Interviewer: A tyrosine in one of the target's loops meets both helices of this 64-residue minibinder. The target is Cu-Zn superoxide dismutase from Gammaproteobacteria.

Its sequence is: MTAFYKLCGMSMLSLVLADCTFLSANKPYDRDHDGELIVHMKDVNTHKEVGTITISPYIHDGNQEGMLITPHLYNLPANTTHGMHIHINPSCEDNGIAAGGHWDPDNTQKHLGPYNDNGHKGDLPVLVVNADGTATEPVVAPKLNSLEELAGHSLMLHAGGDNYSDKPQPLGGGGARMWCGVIAD

The binder starts as: SPEVRRKRRRIQELYVEAVAELQANPNAGSASFAELGRAMRRANLRGDVENMRRAVQRLLGRLQ

Modelled complex:
Amino acid sequence: MTAFYKLCGMSMLSLVLADCTFLSANKPYDRDHDGELIVHMKDVNTHKEVGTITISPYIHDGNQEGMLITPHLYNLPANTTHGMHIHINPSCEDNGIAAGGHWDPDNTQKHLGPYNDNGHKGDLPVLVVNADGTATEPVVAPKLNSLEELAGHSLMLHAGGDNYSDKPQPLGGGGARMWCGVIAD
Amino acid sequence: SPEVRRKRRRIQELYVEAVAELQANPNAGSASFAELGRAMRRANLRGDVENMRRAVQRLLGRLQ
């Protein structure tokens, strides 16, 4: 209820979808555990909206193989690549600094990329911006297991890319925080 | 599946090696990094290591 009022909202809900069932109380949408999360992304300095990133279970051959991250972003710098990470705190304030560090619940203290289990759980595949300034291509985040674990964190896109290493620059070289969204329940 | 996870890890390794090559190449601009990122995303959906290897070879060959 999100859902549930729907039904068509362009909002959108199932806008992306053919699955809209929303009535509830405690969740941004209703919340069933297998639904999806929509993160509203904004510039950390100007607060202008740049679209959404949707997170949902990734099912391949009947099995969940992590989470699928589907951007619907616009007005980004054309033909660029940006580091994308889940950050600890559910805040984008202070130009994104209030978000804290990369989410690292296993205390690995290493930035090793989205497909290496020995580094930050919050390190996701880079986001790529198309020639028209949009980002629309989904990626799989296999270290993420459920929508529930993501609540109470934030999603961040950085000015630079990500080489999935702490060398030659820390945290993959992403640098400044540029676009951020709080991951609500 | 464990097999797909291993293939995604291999694709990441190819990506990391290619990023280092692009960073060392004065002819590589932001579009080259974006092309590499798109190749990794496509290959990673299904763990297609050969698709990634070929994409890297094509990209680096054009920058020679």

How are its mutants judged?

Designer: Every structure and every verdict on binding here comes from computation, not measurement. Each mutant is compared with the template, the best design so far.

Interviewer: What happens with Asn44 to Tyr, in the binder's second helix?

Designer: It is predicted to be very harmful. Asn44 rests against that loop tyrosine, the target's Tyr115, and the mutant cannot be placed reliably. An aromatic ring may be too bulky here.

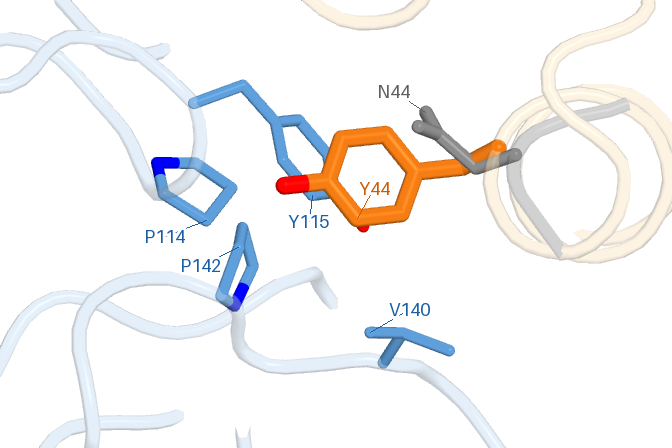
Asn44 to Tyr overlaid on the template's pose near Tyr115 and Val140, with the old side chain gray, the new one orange and target residues blue. Each close-up shows one of several predicted models, with close polar atoms joined by dashes; the text goes by what most predictions agree on, which may be fewer bonds.

Interviewer: And Gln12 to Glu with Ala31 to Gly?

Designer: The modelled interface deteriorates sharply, leaving no dependable pose. Gln12, in the first helix, hydrogen-bonds to the target backbone at Leu112 and Tyr115, while Ala31 only grazes target Asn79. Glutamate lacks glutamine's hydrogen-bond donor and glycine can loosen a helix, so either could be responsible.

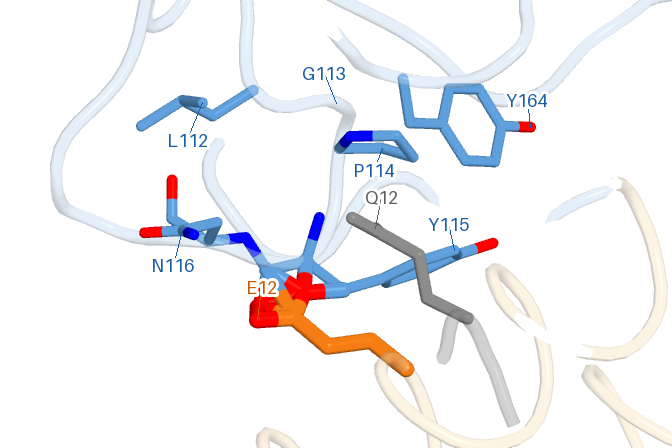
Gln12 to Glu beside target Leu112, Tyr115 and Tyr164.

Interviewer: What about Gly47 to Val, in a binder loop?

Designer: The modelled interaction gets much weaker. Gly47 has no consistent partner on the target and the mutant's placement is uncertain, so contacts don't explain this.

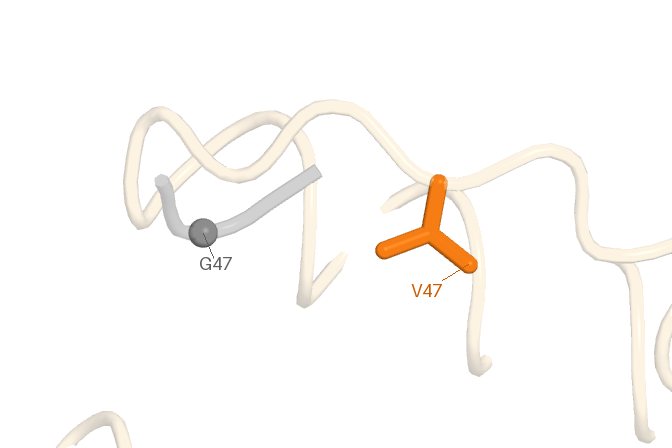
Gly47 to Val overlaid on the template's pose, with no target residue near enough to draw.

Interviewer: Arg38 to Leu, in the second helix?

Designer: That is predicted to be deleterious. Arg38 lies against target Val128, whereas leucine meets target Tyr115, Val140 and Pro142 in a different pose. The hydrophobic replacement may favor another patch.

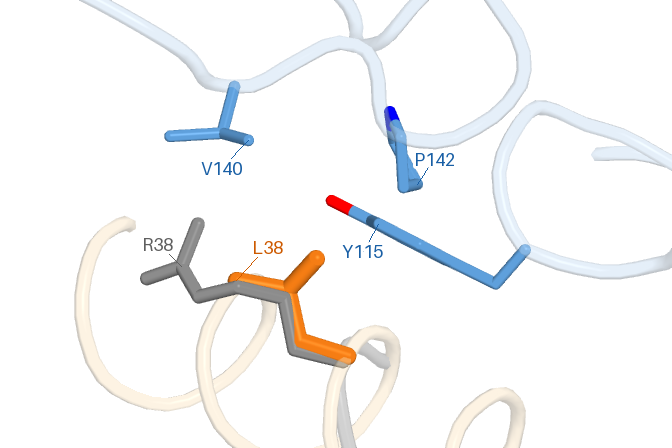
Arg38 to Leu near target Tyr115, Val140 and Pro142, with the template overlaid on the new pose.

Interviewer: How does Gly29 to Thr with Arg41 to Ala fare?

Designer: The modelled interface improves greatly, and this becomes the template. Position 29 has no stable contact before or after. Arg41 pressed against target Glu137 and Val139, which alanine only brushes, and binder Arg38 gains a hydrogen bond to target Asn130. A smaller residue may let the helix settle against the target's strands, though neither mutation is tested alone.

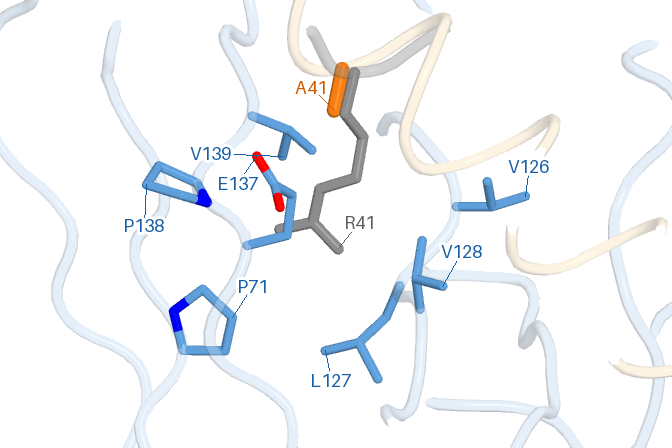
Arg41 to Ala facing target Glu137, Pro138 and Val139.

Interviewer: What does Arg38 to Val do?

Designer: It makes the modelled interaction far weaker. Valine still touches target Val128 but loses the Glu137 contact and the Asn130 hydrogen bond. Together with the leucine result, this suggests that arginine's reach and polar tip matter.

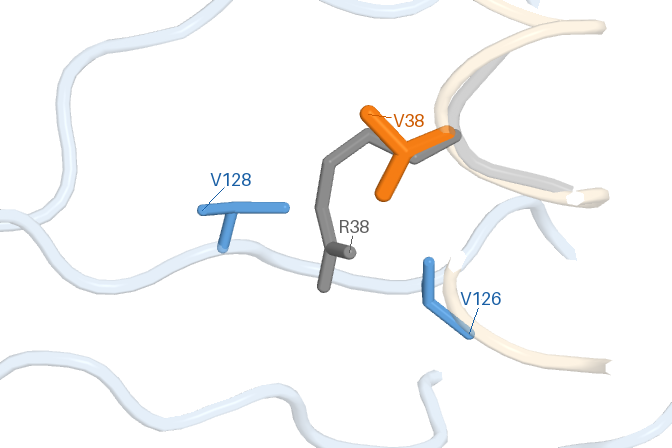
Arg38 to Val near target Val126 and Val128, with the template overlaid on the new pose.

Interviewer: And Tyr15 to Phe together with Ala41 to Leu?

Designer: The pair is predicted to be strongly deleterious, and no reliable pose emerges. Binder Tyr15 leans on target Tyr164 and hydrogen-bonds to the backbone of target Asp162. Phenylalanine removes the hydroxyl, while leucine returns bulk to position 41. Their effects can't be separated.

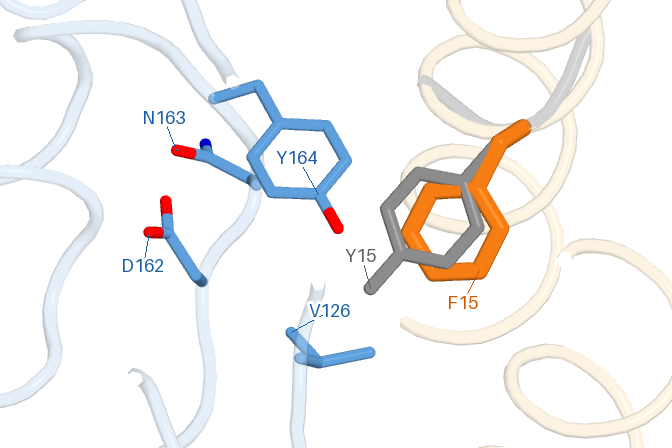
Tyr15 to Phe overlaid on the template's pose near target Asp162 and Tyr164.

Interviewer: Arg5 to Lys, in the first helix?

Designer: The prediction is neutral, so the template stays. Both side chains are positively charged, and both form a salt bridge with target Asp117.

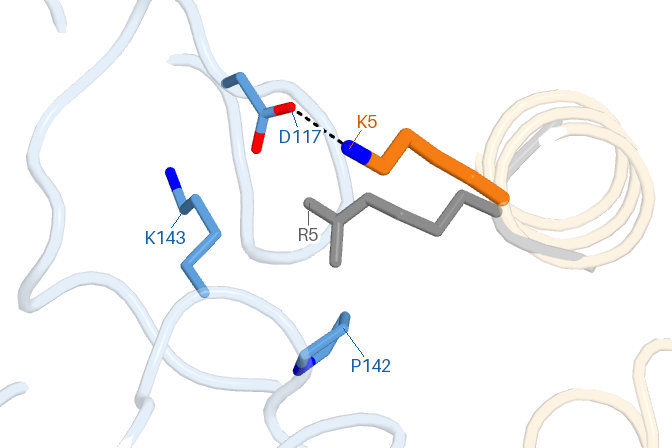
Arg5 to Lys beside target Asp117, Pro142 and Lys143.

Interviewer: What comes of Asn44 to Ala?

Designer: It is predicted to be beneficial and is carried forward. Alanine keeps the contact with target Tyr115, while binder Arg8 and Leu45 now reach target Val140. A compact, nonpolar, helix-favoring residue plausibly suits this hydrophobic patch better than an amide.

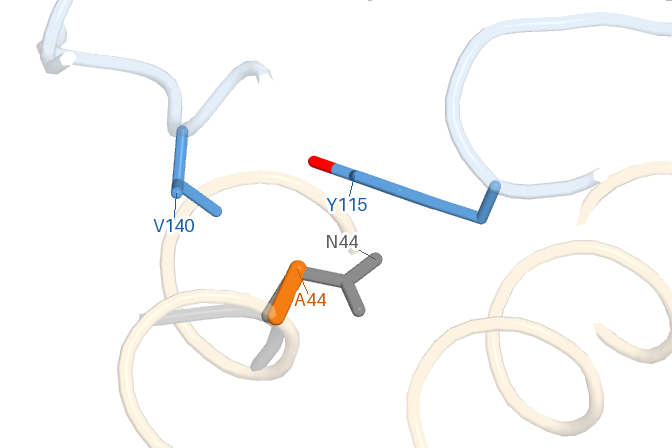
Asn44 to Ala beside target Tyr115 and Val140.

Interviewer: How about Tyr15 to Asn?

Designer: The modelled interface deteriorates severely. In this template, Tyr15 sits against target Tyr164, and with asparagine the binder has no trustworthy placement. A short amide probably cannot replace the ring's broad surface.

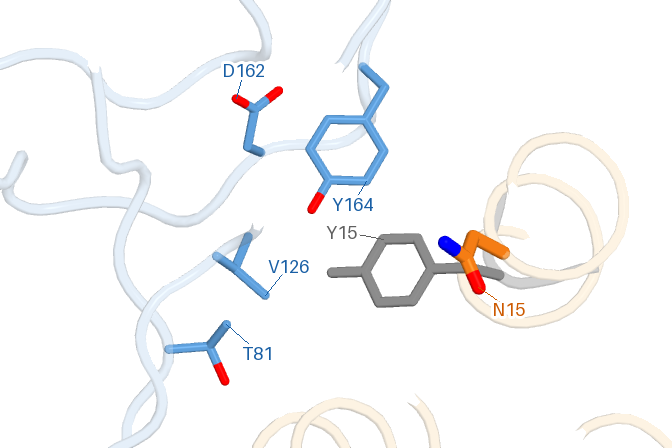
Tyr15 to Asn overlaid on the template's pose near target Asp162 and Tyr164.

Interviewer: Suppose Arg8 to Phe is combined with Gly47 to Val?

Designer: Together they are predicted to be harmless, but they aren't kept. Phenylalanine gives up the salt bridge to target Glu65, retains target Tyr115 and Val140, and adds Pro142. Val47 meets target His60. Since that valine was very harmful alone in the starting design's model, its effect seems to depend on the surrounding sequence.

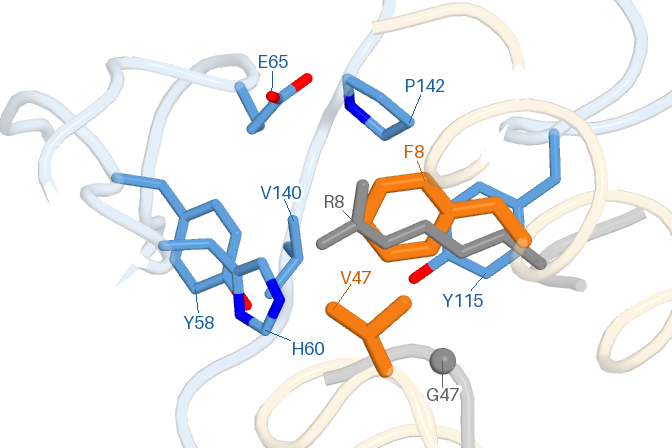
Arg8 to Phe and Gly47 to Val with target His60, Glu65, Tyr115 and Val140.

Interviewer: And Arg5 to Asn with Ala44 to Ile?

Designer: The modelled interaction is about as strong, and the template stands. The salt bridge to target Asp117 disappears, as does binder Leu45's backbone hydrogen bond to target Tyr58, but isoleucine touches target Val140 as well as Tyr115. Position 44 apparently has room for a medium aliphatic side chain, though gains and losses could be cancelling.

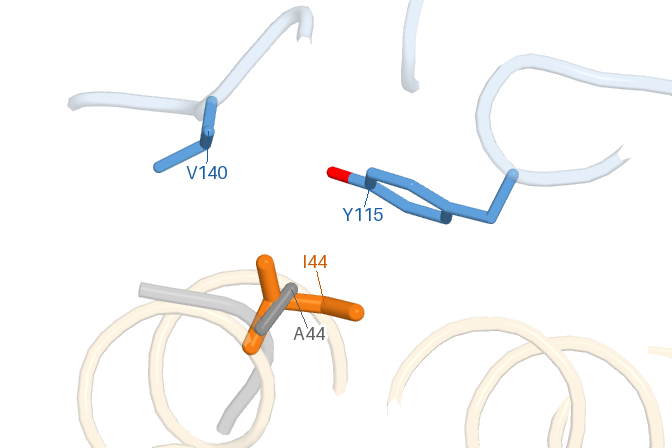
Ala44 to Ile beside target Tyr115 and Val140.

Interviewer: What about Val4 to Ala plus Met40 to Ser?

Designer: They are predicted to be neutral and aren't adopted. Position 4 only skims the target either way. Met40, in the second helix, nestles against target Tyr115, Pro125 and Tyr164, whereas serine makes no lasting contact. The contacts don't explain why that loss costs so little.

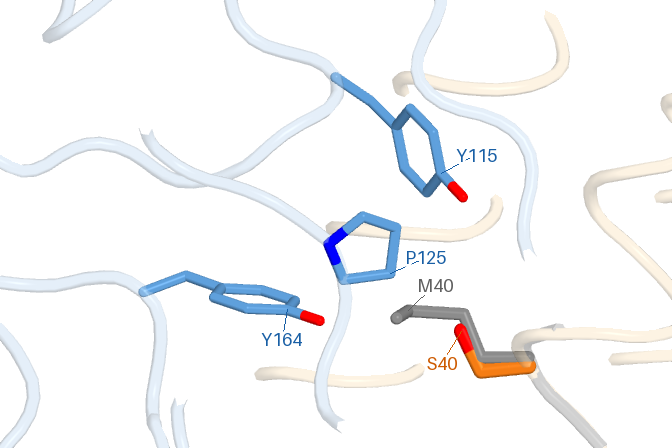
Met40 to Ser near target Tyr115, Pro125 and Tyr164.

Interviewer: Arg5 to Thr?

Designer: The modelled interface neither improves nor deteriorates, so arginine stays. Threonine hardly reaches target Asp117, which suggests that the salt bridge is dispensable.

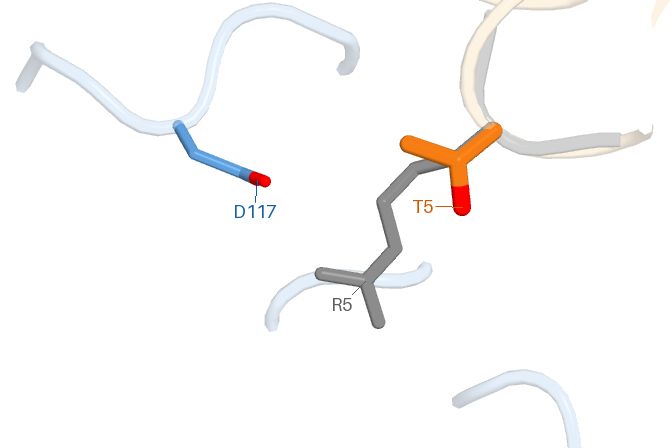
Arg5 to Thr beside target Asp117.

Interviewer: And Met40 to Gln with Ala41 to Ser?

Designer: Predicted binding is essentially unchanged, and the template is retained. Glutamine drops target Pro125 but keeps Tyr115 and Tyr164, hydrogen-bonding to the latter. Serine, small like alanine, makes only glancing contact around target Glu137 and Val139.

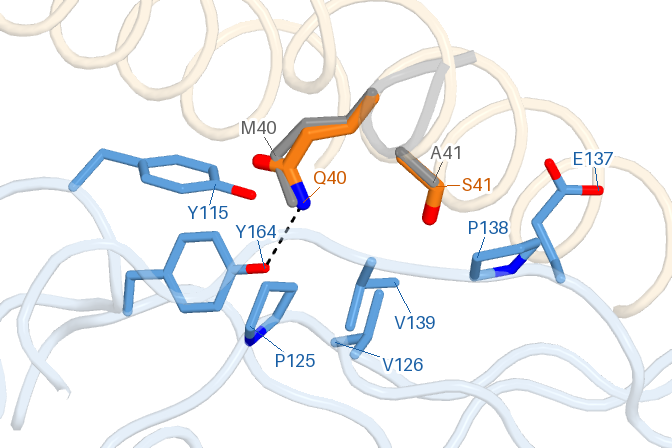
Met40 to Gln and Ala41 to Ser with target Tyr115, Glu137, Val139 and Tyr164.

Interviewer: Which design comes out best overall?

Designer: The one carrying Gly29 to Thr, Arg41 to Ala and Asn44 to Ala. Its modelled interaction is far stronger than the starting design's, and its interface is predicted with confidence.

Its sequence is: SPEVRRKRRRIQELYVEAVAELQANPNATSASFAELGRAMARAALRGDVENMRRAVQRLLGRLQ

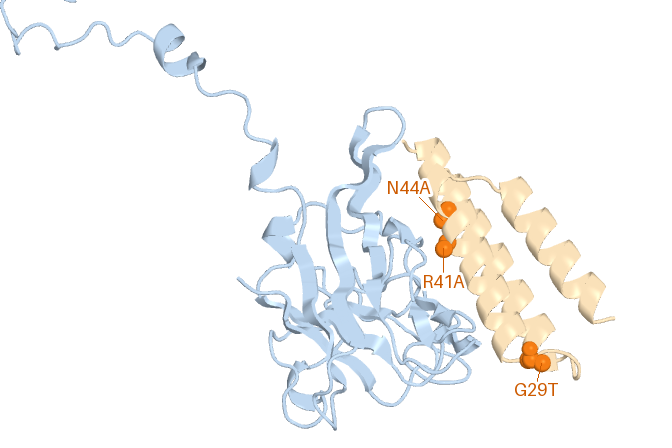
The whole complex, with the target pale blue, the binder pale orange and the side chains of binder Thr29, Ala41 and Ala44 as orange spheres.

Interviewer: So what does this target want from a binder?

Designer: The predictions favor covering target Tyr115 and Tyr164. On the binder's first helix, that means tyrosine at 15 and probably glutamine at 12 to hydrogen-bond to the target's loop backbone, although Gln12 changes only in a pair.

On the second helix, they favor arginine at 38, reaching target Val128, Asn130 and Glu137, and alanine at 44 against target Tyr115, with isoleucine apparently tolerated. A small residue such as alanine or serine seems best at 41, again judging from paired mutations. Binder position 5 is permissive, and 4, 8 and 40 accept changes in the combinations tried.

The predictions argue against tyrosine at 44, asparagine at 15, leucine or valine at 38, and probably bulk at 41. Valine at 47 is a risk that appears to depend on the rest of the binder.